# Reading a minibinder's interface with NifX

The target is NifX, a bacterial protein associated with assembly of the nitrogenase iron-molybdenum cofactor. The binder is a helical minibinder of 80 residues.

Target sequence: MKVAFATQDLKRVDAHFGWAKNIAIYDVDPDGHRFVEAVEFDGDLKEDGNEDKLAPKIEAIKDCAILYVAAIGGSGAARVVANNIHPMKVTQPEEISDLLGKLQAVLAGTPPPWLRKALAKGQERVLDFEE

Starting binder: MNIAEKKRIHRRLAVRVFVEDDLDKMKRLRDKIEVLAKEIREMVREKRRNGEHVSRRDLRDLDEALTLLDKVNYYIMEMQ

Predicted structure:
Amino acid sequence: MKVAFATQDLKRVDAHFGWAKNIAIYDVDPDGHRFVEAVEFDGDLKEDGNEDKLAPKIEAIKDCAILYVAAIGGSGAARVVANNIHPMKVTQPEEISDLLGKLQAVLAGTPPPWLRKALAKGQERVLDFEE
Amino acid sequence: MNIAEKKRIHRRLAVRVFVEDDLDKMKRLRDKIEVLAKEIREMVREKRRNGEHVSRRDLRDLDEALTLLDKVNYYIMEMQ
């Protein structure tokens, strides 16, 4: 499944979604994780605008199951939820590598039902990969 | 409660869960989500008892409410 991280430095989740310089995208499953891409944005994006300035960020994460942020405004949050992306808010800056490790460990063990559904939705696109 | 109202309530609660930092307020949100899920489940059960058609939308609304409840319980566990 694809997981997105709002980040300033591509190392930590430390960014408000609307003002993040970068969104880092990883592919995560029980067996491992790998870097997919980083998408760079102008850090001056205002969330309360009625422009489509949030649209590039939403489009970049549209295929993601989970989005990690340090903060997010109400309009950004509503759009993320409307795209069936599970938002996760960190209370302090955390390293992306640490979050990936924790998430992978949960997926490899006994993940909660909502996370199993998130994983299955990602795998629905590859569910027919049985031999 | 009609489908548009259910979607509006679900979306509002999902957004509030995402932006909430206070454990006690998160628990209050969980209680509201639990009420929503119970109401939707009872609607489905009542349709079945009455021989009425249960639509894919009805089942999706129930699944979405239960998924949000499960996720907020996960958040509460992480916040403790």
């Amino acid at each position: 499944m694809k997981v997105a991280f709002a980040t300033q430095d591509l190392k930590r989740v430390d960014a408000h979604f609307g003002w993040a310089k970068n969104i880092a995208i990883y592919d995560v499953d029980p067996d491992g994780h790998r870097f997919v891409e980083a998408v760079e944005f102008d850090g001056d994006l205002k969330e309360d605008g009625n422009e489509d300035k949030l649209a590039p960020k939403i489009e970049a994460i549209k295929d993601c199951a989970i989005l990690y942020v340090a903060a997010i405004g109400g309009s950004g949050a509503a759009r993320v939820v409307a795209n069936n992306i599970h938002p996760m808010k960190v209370t302090q800056p955390e390293e992306i590598s640490d979050l990936l490790g924790k998430l992978q460990a949960v997926l490899a063990g006994t993940p909660p039902p909502w996370l199993r559904k998130a994983l299955a939705k990602g795998q629905e696109r590859v569910l027919d990969f049985e031999e | 409660m009609n489908i548009a109202e259910k979607k509006r309530i679900h979306r509002r609660l999902a957004v509030r869960v995402f932006v909430e930092d206070d454990l006690d307020k998160m628990k209050r949100l969980r209680d509201k989500i639990e009420v929503l899920a119970k109401e939707i489940r009872e609607m489905v059960r009542e349709k079945r008892r009455n021989g009425e058609h249960v639509s894919r939308r009805d089942l999706r609304d129930l699944d979405e409410a239960l998924t949000l409840l499960d996720k907020v319980n996960y958040y509460i566990m992480e916040m403790q």

The site on NifX centers on a strand running from His86 to Lys89. Around it lie a helix carrying Ala77, Ala78 and Val81, a loop at Ile72 and Gly73, and a largely nonpolar stretch from Pro112 to Leu115, followed by Lys117.

All structures here are computed, and every verdict on binding is a prediction drawn from a modeled interface, not a measurement. Each design makes one or more swaps in the working design, meaning the best so far. At first that is the starting binder, which cannot be placed on NifX with any confidence.

## Design 1: T67A

Relative to the starting binder, T67A makes the predicted interaction with NifX weaker. The swap strips the hydroxyl and a methyl from Thr67, in the binder's third helix. Alanine suits a helix but has no side-chain hydrogen bond to offer. Neither version docks reliably, so no particular contact can be blamed, and threonine stays.

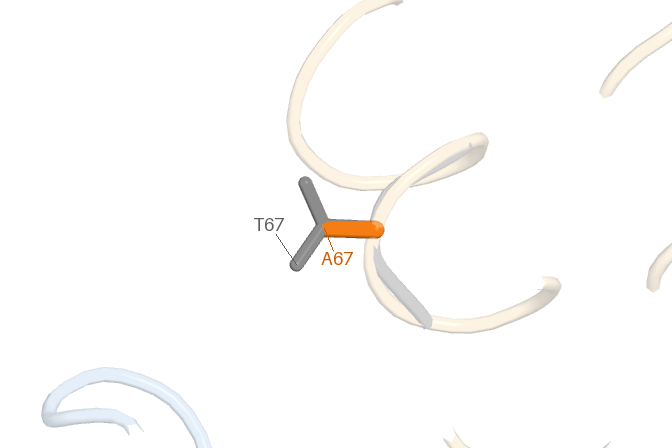
T67A with the old binder laid onto the new pose, the old side chain gray and the new one orange; target residues, blue in these close-ups, are too distant to be drawn. Here and below, any dashes link polar atoms that lie close in one sampled model; the discussion ignores those that don't recur across predictions.

## Design 2: Y74I

The predicted affinity with Y74I trails that of the working design. In the binder's third helix, a broad aromatic ring gives way to a shorter, branched side chain. That may leave less surface for packing, but the placement is too uncertain to tell. Tyr74 is retained.

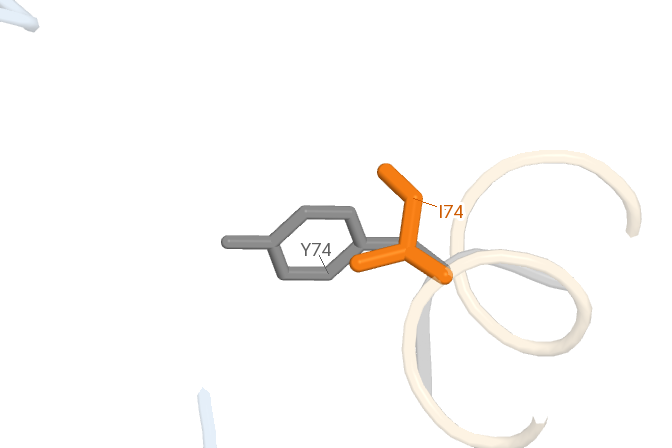
Y74I with the old binder laid onto the new pose and no target residue near enough to draw.

## Design 3: Y75R

For Y75R, predicted binding is flat. The next residue in the binder trades its ring for a long, positively charged side chain, and the complex remains ill-defined. The swap is not kept.

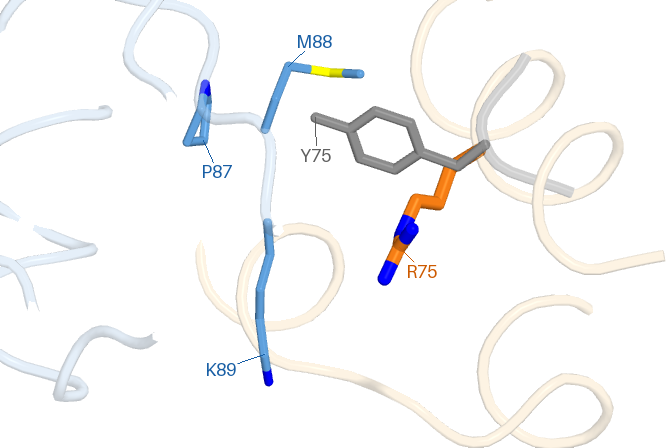
Y75R with target residues Pro87, Met88 and Lys89.

## Design 4: D70F/K71Y

Against the working design, D70F/K71Y weakens the modeled interaction. Two neighboring charged residues in the binder's third helix become aromatic, yet the extra nonpolar surface yields no dependable binding mode. The two effects cannot be separated, and both swaps are dropped.

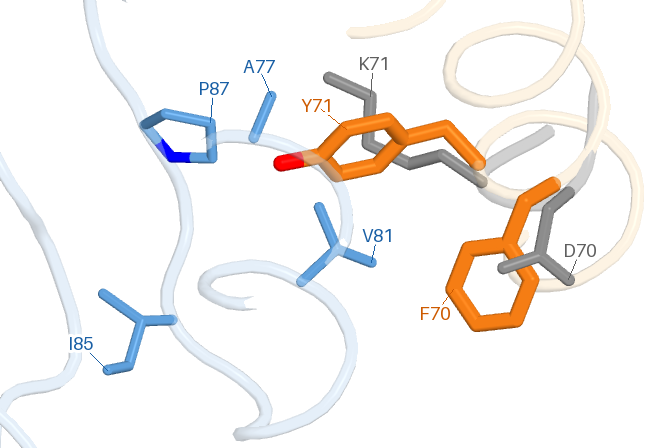
D70F/K71Y with the old binder laid onto the new pose, alongside target residues Ala77, Val81, Ile85 and Pro87.

## Design 5: F18L/Y74D

The affinity computed for F18L/Y74D falls short of the working design's. The binder loses a ring from its first helix and another from its third, where it gains a negative charge. There are still no trustworthy contacts to interpret. Both replacements for Tyr74 so far appear in poorer designs, although here F18L could be responsible. Neither swap is kept.

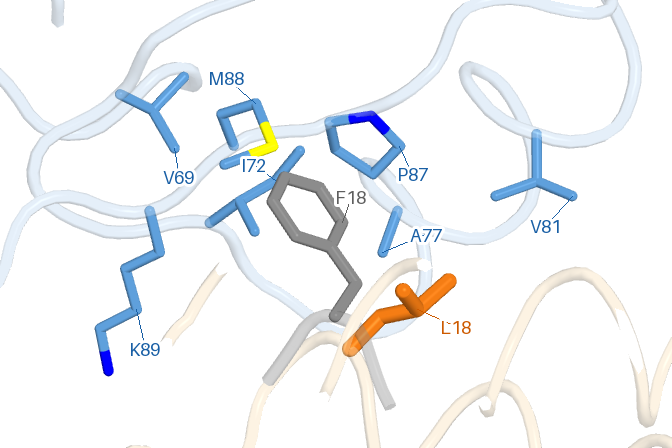
F18L with target residues including Ile72, Ala77, Val81 and Pro87.

## Design 6: Y75K

With Y75K, the prediction is essentially unchanged. Lysine, like arginine, puts a flexible cation at binder position 75 without settling the complex. Such indifference in an undocked binder says little about what the position needs within an interface. Tyr75 stays.

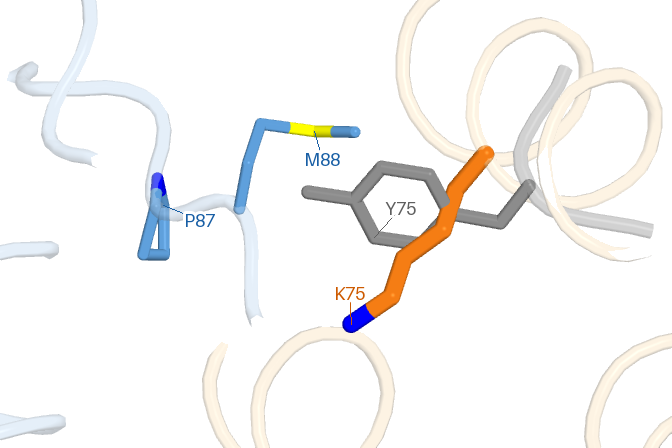
Y75K beside target residues Pro87 and Met88.

## Design 7: R11K

R11K leaves the predicted interaction neither stronger nor weaker. This conservative swap in the binder's first helix preserves the positive charge, and the docking is as uncertain as before. The starting binder remains the working design.

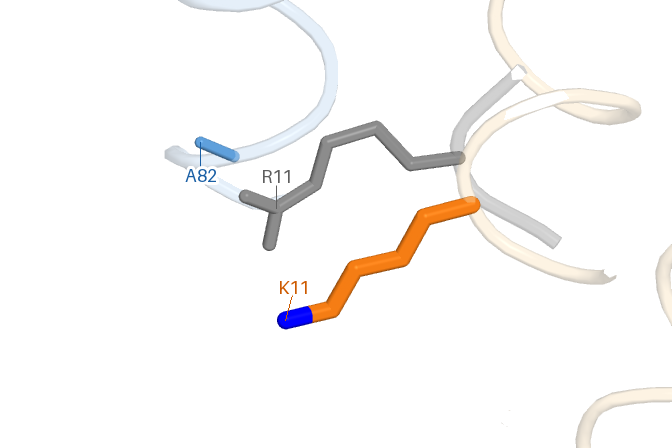
R11K beside target residue Ala82.

## Design 8: F18Y/E78F

The predicted affinity with F18Y/E78F far exceeds that of the working design, and the binder now takes up a well-defined position. Its Tyr18, in the first helix, rests against target Val81, His86 and Pro87 and hydrogen-bonds to His86. Its Phe78, in the third helix, lies against target Met88 and Leu99.

Both changes make chemical sense. Tyrosine keeps the ring at position 18 while adding a polar group next to a histidine. At position 78, a carboxylate that would be costly to bury against methionine and leucine becomes a ring suited to them. The swaps arrive together, so neither can claim the gain alone. Both enter the working design.

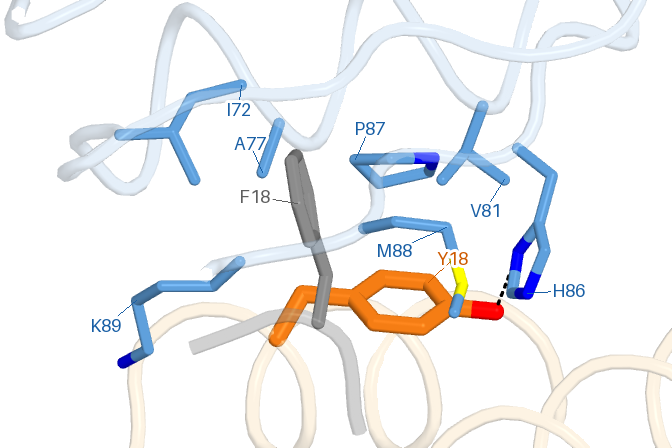
F18Y among target residues including Val81, His86 and Pro87.

## Design 9: M79Q

For M79Q, predicted binding is up. Met79, near the end of the binder's third helix, lies against target Lys89 and Thr91. Glutamine exchanges that packing for a hydrogen bond to the backbone of Lys89. It has about the same reach as methionine, and its amide probably satisfies an available backbone group on the target strand. Gln79 joins Tyr18 and Phe78 in the working design.

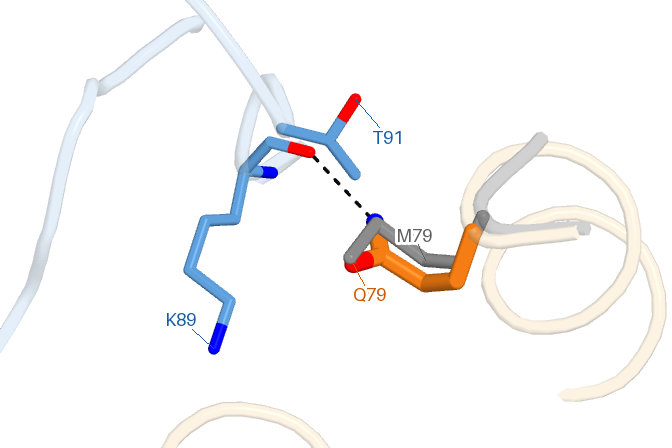
M79Q with target residues Lys89 and Thr91.

## Design 10: D70N

Relative to the working design, D70N makes the predicted interaction weaker. The binder's Asp70 sits against target Pro113 and Trp114 and hydrogen-bonds to the Trp114 backbone. Asn70 loses the bond and only grazes those residues. A new contact between binder Leu68 and target Val81 does not compensate.

The two side chains are almost the same size, which points to the charge. Trp114 lies at the start of a target helix, where exposed backbone NH groups generally favor a carboxylate over a neutral amide. Asp70 stays.

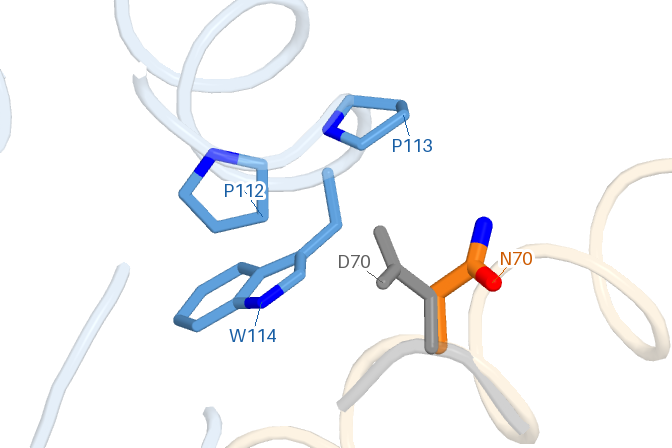
D70N with target residues Pro112, Pro113 and Trp114.

## Design 11: K71R

The modeled affinity with K71R trails that of the working design. The binder's Lys71 lies against target His86 and Trp114, and its backbone hydrogen-bonds to His86. Arginine keeps the charge and both packing partners, but the hydrogen bond disappears. Since that bond involves the main chain, the effect is presumably indirect, with the different side chain shifting how the helix sits. The swap is discarded.

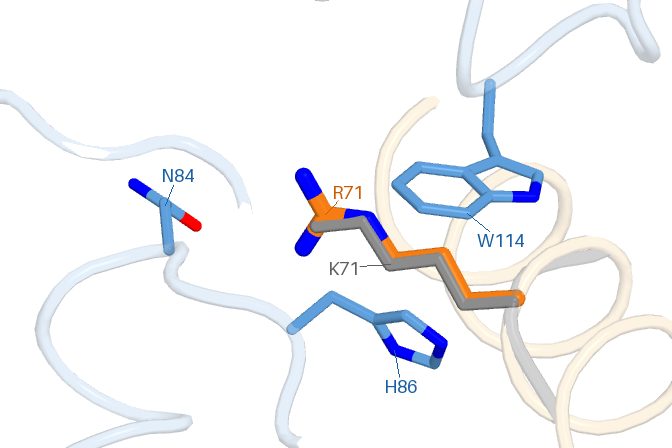
K71R with target residues Asn84, His86 and Trp114.

## Design 12: E39Q

With E39Q, computed binding is flat. Position 39, in the binder's second helix, has no lasting contact with NifX as either acid or amide. Unlike at position 70, removing this charge disturbs no bond to the target. The working design is unchanged.

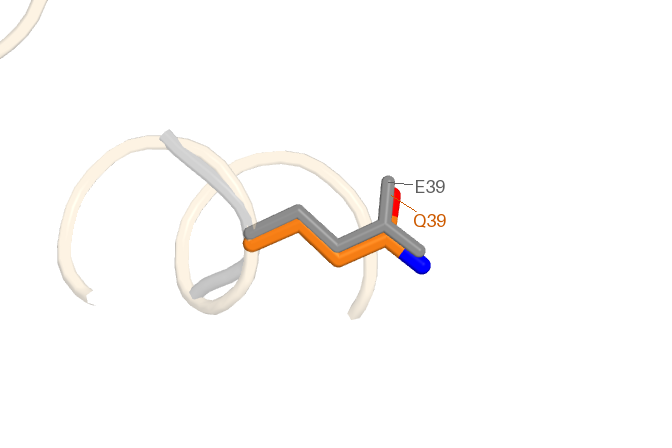
E39Q, with no target residue close enough to draw.

## Design 13: R16Q/E42R

R16Q/E42R neither strengthens nor weakens the predicted interaction. The binder loses a positive charge in its first helix and reverses a negative one in its second. Neither position engages NifX consistently before or after, which probably explains the tolerance. The pair is not carried forward.

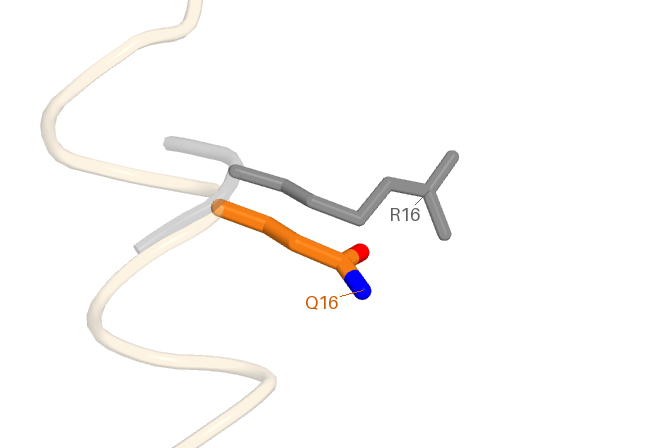
R16Q, with no target residue in range.

## Design 14: E20M/D21S

The predicted affinity with E20M/D21S about equals that of the working design. Both residues sit in the loop after the binder's first helix. Position 20 hydrogen-bonds to target Lys89 through its own backbone, which methionine does just as glutamate did. Ser21, however, gives up the salt bridge from Asp21 to Lys89 and only brushes the lysine. Binder Val19 also loses touch with target Gly73.

The salt bridge thus looks dispensable, perhaps because water competes for it, though Met20 could be masking a cost. The working design keeps Glu20 and Asp21.

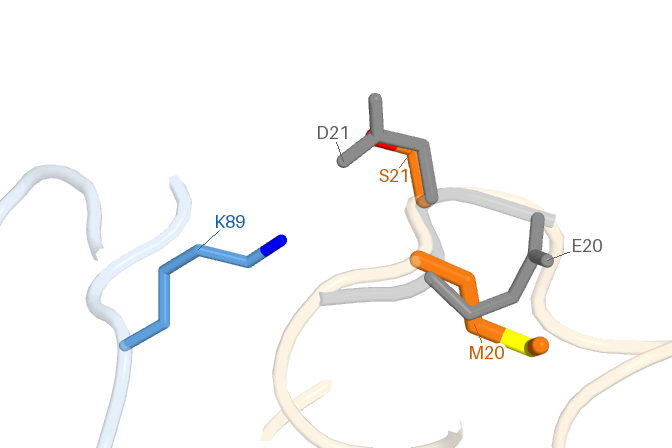
E20M/D21S beside target residue Lys89.

## Design 15: Y74F/F78M

For Y74F/F78M, predicted binding is down. The binder's Phe74 keeps the contacts that Tyr74 makes with target Met88, Pro112, Trp114 and Leu115. The visible change is at position 78. In the working design, Phe78 spans target Tyr68, Met88, Lys89, Val90 and Leu99, whereas Met78 reaches only Met88. The backbone hydrogen bond from binder Lys71 to target His86 is also lost.

A narrow, flexible side chain seems to fill this patch less well than a ring, although the missing hydroxyl at position 74 may contribute. Both swaps are dropped.

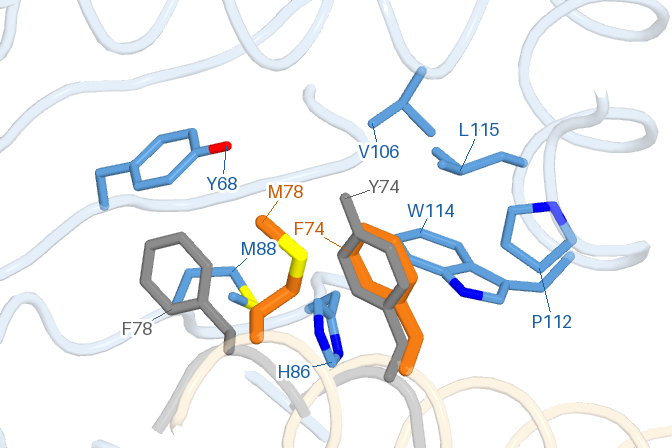
Y74F/F78M with target residues including Tyr68, Met88, Pro112, Trp114 and Leu115.

## Design 16: V19A/Y74F

Relative to the working design, V19A/Y74F makes the predicted interaction much weaker. Val19, at the end of the binder's first helix, rests on target Gly73, while the smaller alanine only skims Ile72, Gly74 and Lys89. Phe74 again keeps the tyrosine's partners, but binder Phe78 pulls away from target Val90 and Leu99.

The Gly73 contact alone is an unlikely explanation, since it vanished with E20M/D21S at no apparent cost. Valine's bulk may help seat the binder, or the Tyr74 hydroxyl may matter more than its contacts suggest. Y74F is never tested alone, so the question stays open. Neither swap is kept.

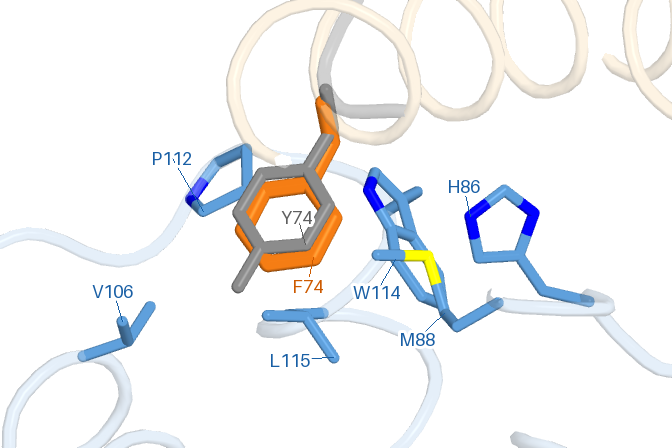
Y74F with target residues including Met88, Pro112, Trp114 and Leu115.

## Design 17: D63E/K71L

The affinity predicted for D63E/K71L falls far below that of the working design. In the binder's third helix, Glu63 preserves the salt bridge that Asp63 makes with target Lys117. Leu71 still lies against target His86 and Trp114 but, like Arg71, lacks the backbone hydrogen bond to His86. Binder Val19 picks up a contact with target Ile72.

The recurring loss suggests that lysine seats this part of the helix in a way that neither replacement reproduces. It does not fully explain so large a drop, and the longer acid at position 63 may share the blame. Both swaps are rejected.

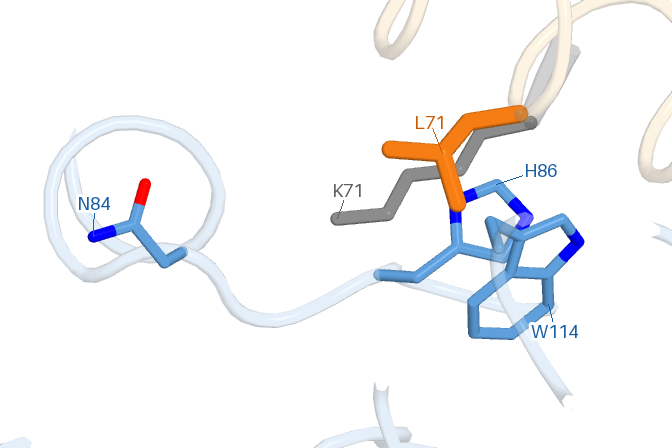
K71L with target residues Asn84, His86 and Trp114.

## Design 18: R28K

With R28K, predicted binding holds level. Neither cation at this position in the binder's second helix makes a persistent contact with NifX. Binder Val19 again slips off target Gly73 without evident penalty, suggesting that this contact is marginal. Arg28 stays.

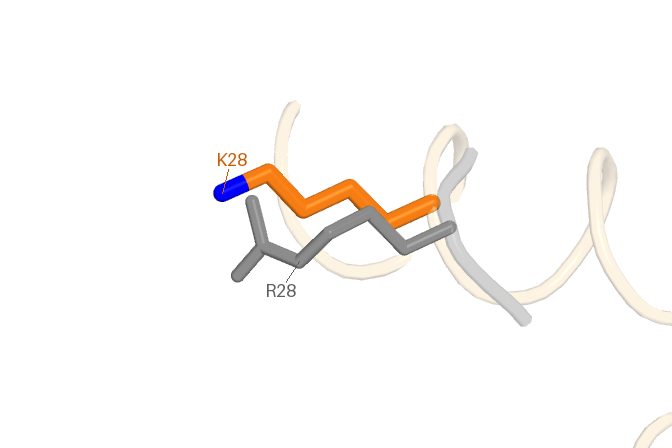
R28K, with no target residue near enough to show.

## Design 19: L68N

L68N leaves the modeled interaction about as strong as the working design's. Although position 68 is in the binder's third helix, neither leucine nor asparagine there holds a contact with NifX. Elsewhere, binder Tyr18 loses its hydrogen bond to target His86, and Val19 its contact with Gly73. That cautions against crediting the earlier gain to the Tyr18 hydrogen bond. The swap is not adopted.

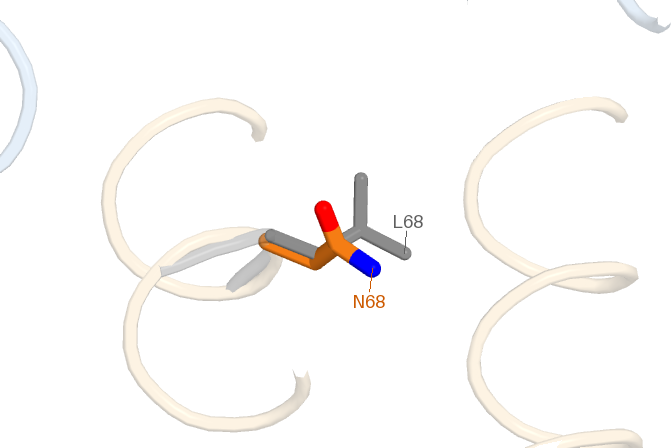
L68N, with no target residue close enough to draw.

## The best design

The best design overall is Design 9, carrying F18Y/E78F/M79Q. It is predicted to bind far better than the starting binder, and its modeled interface is well defined.

Final binder: MNIAEKKRIHRRLAVRVYVEDDLDKMKRLRDKIEVLAKEIREMVREKRRNGEHVSRRDLRDLDEALTLLDKVNYYIMFQQ

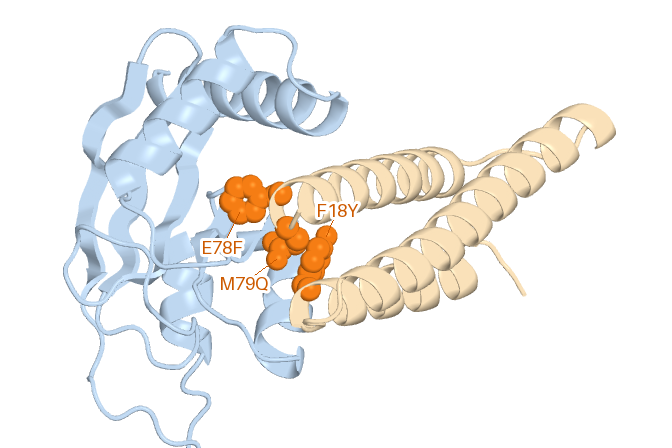
The whole final complex, with the target pale blue, the binder pale orange and the side chains that differ from the start shown as orange spheres.

## What NifX wants from a binder

The predictions favor a helix that lays aromatic side chains over the nonpolar surface around target Met88. Binder Phe78 reaches toward Val90 and Leu99, Tyr74 covers Pro112, Trp114 and Leu115, and Tyr75 lies along the strand from His86 to Lys89. The binder's first helix adds Tyr18 against target Val81, His86 and Pro87, Val15 against Ala77, Ala78 and Val81, and Val19 by Gly73. The roles of Val15 and Tyr75 rest on the structure alone, as neither is varied in the docked binder.

The clearest single-swap evidence concerns polar residues. The models prefer aspartate at binder position 70 for the target's Trp114 backbone, glutamine at 79 for the Lys89 backbone, and lysine at 71 beside His86 and Trp114. Binder Asp63 and Thr67 also engage target Lys117, though their importance is less clear. The Asp21 salt bridge appears optional, and positions 16, 28, 39, 42 and 68 tolerate the swaps tried with no predicted gain.

The predictions argue against neutralizing Asp70 or replacing Lys71, even with arginine. With less certainty, because the swaps are paired, they also disfavor glutamate or methionine at position 78, trimming Val19 and removing the Tyr74 hydroxyl. At this interface, even a conservative swap can loosen the modeled fit.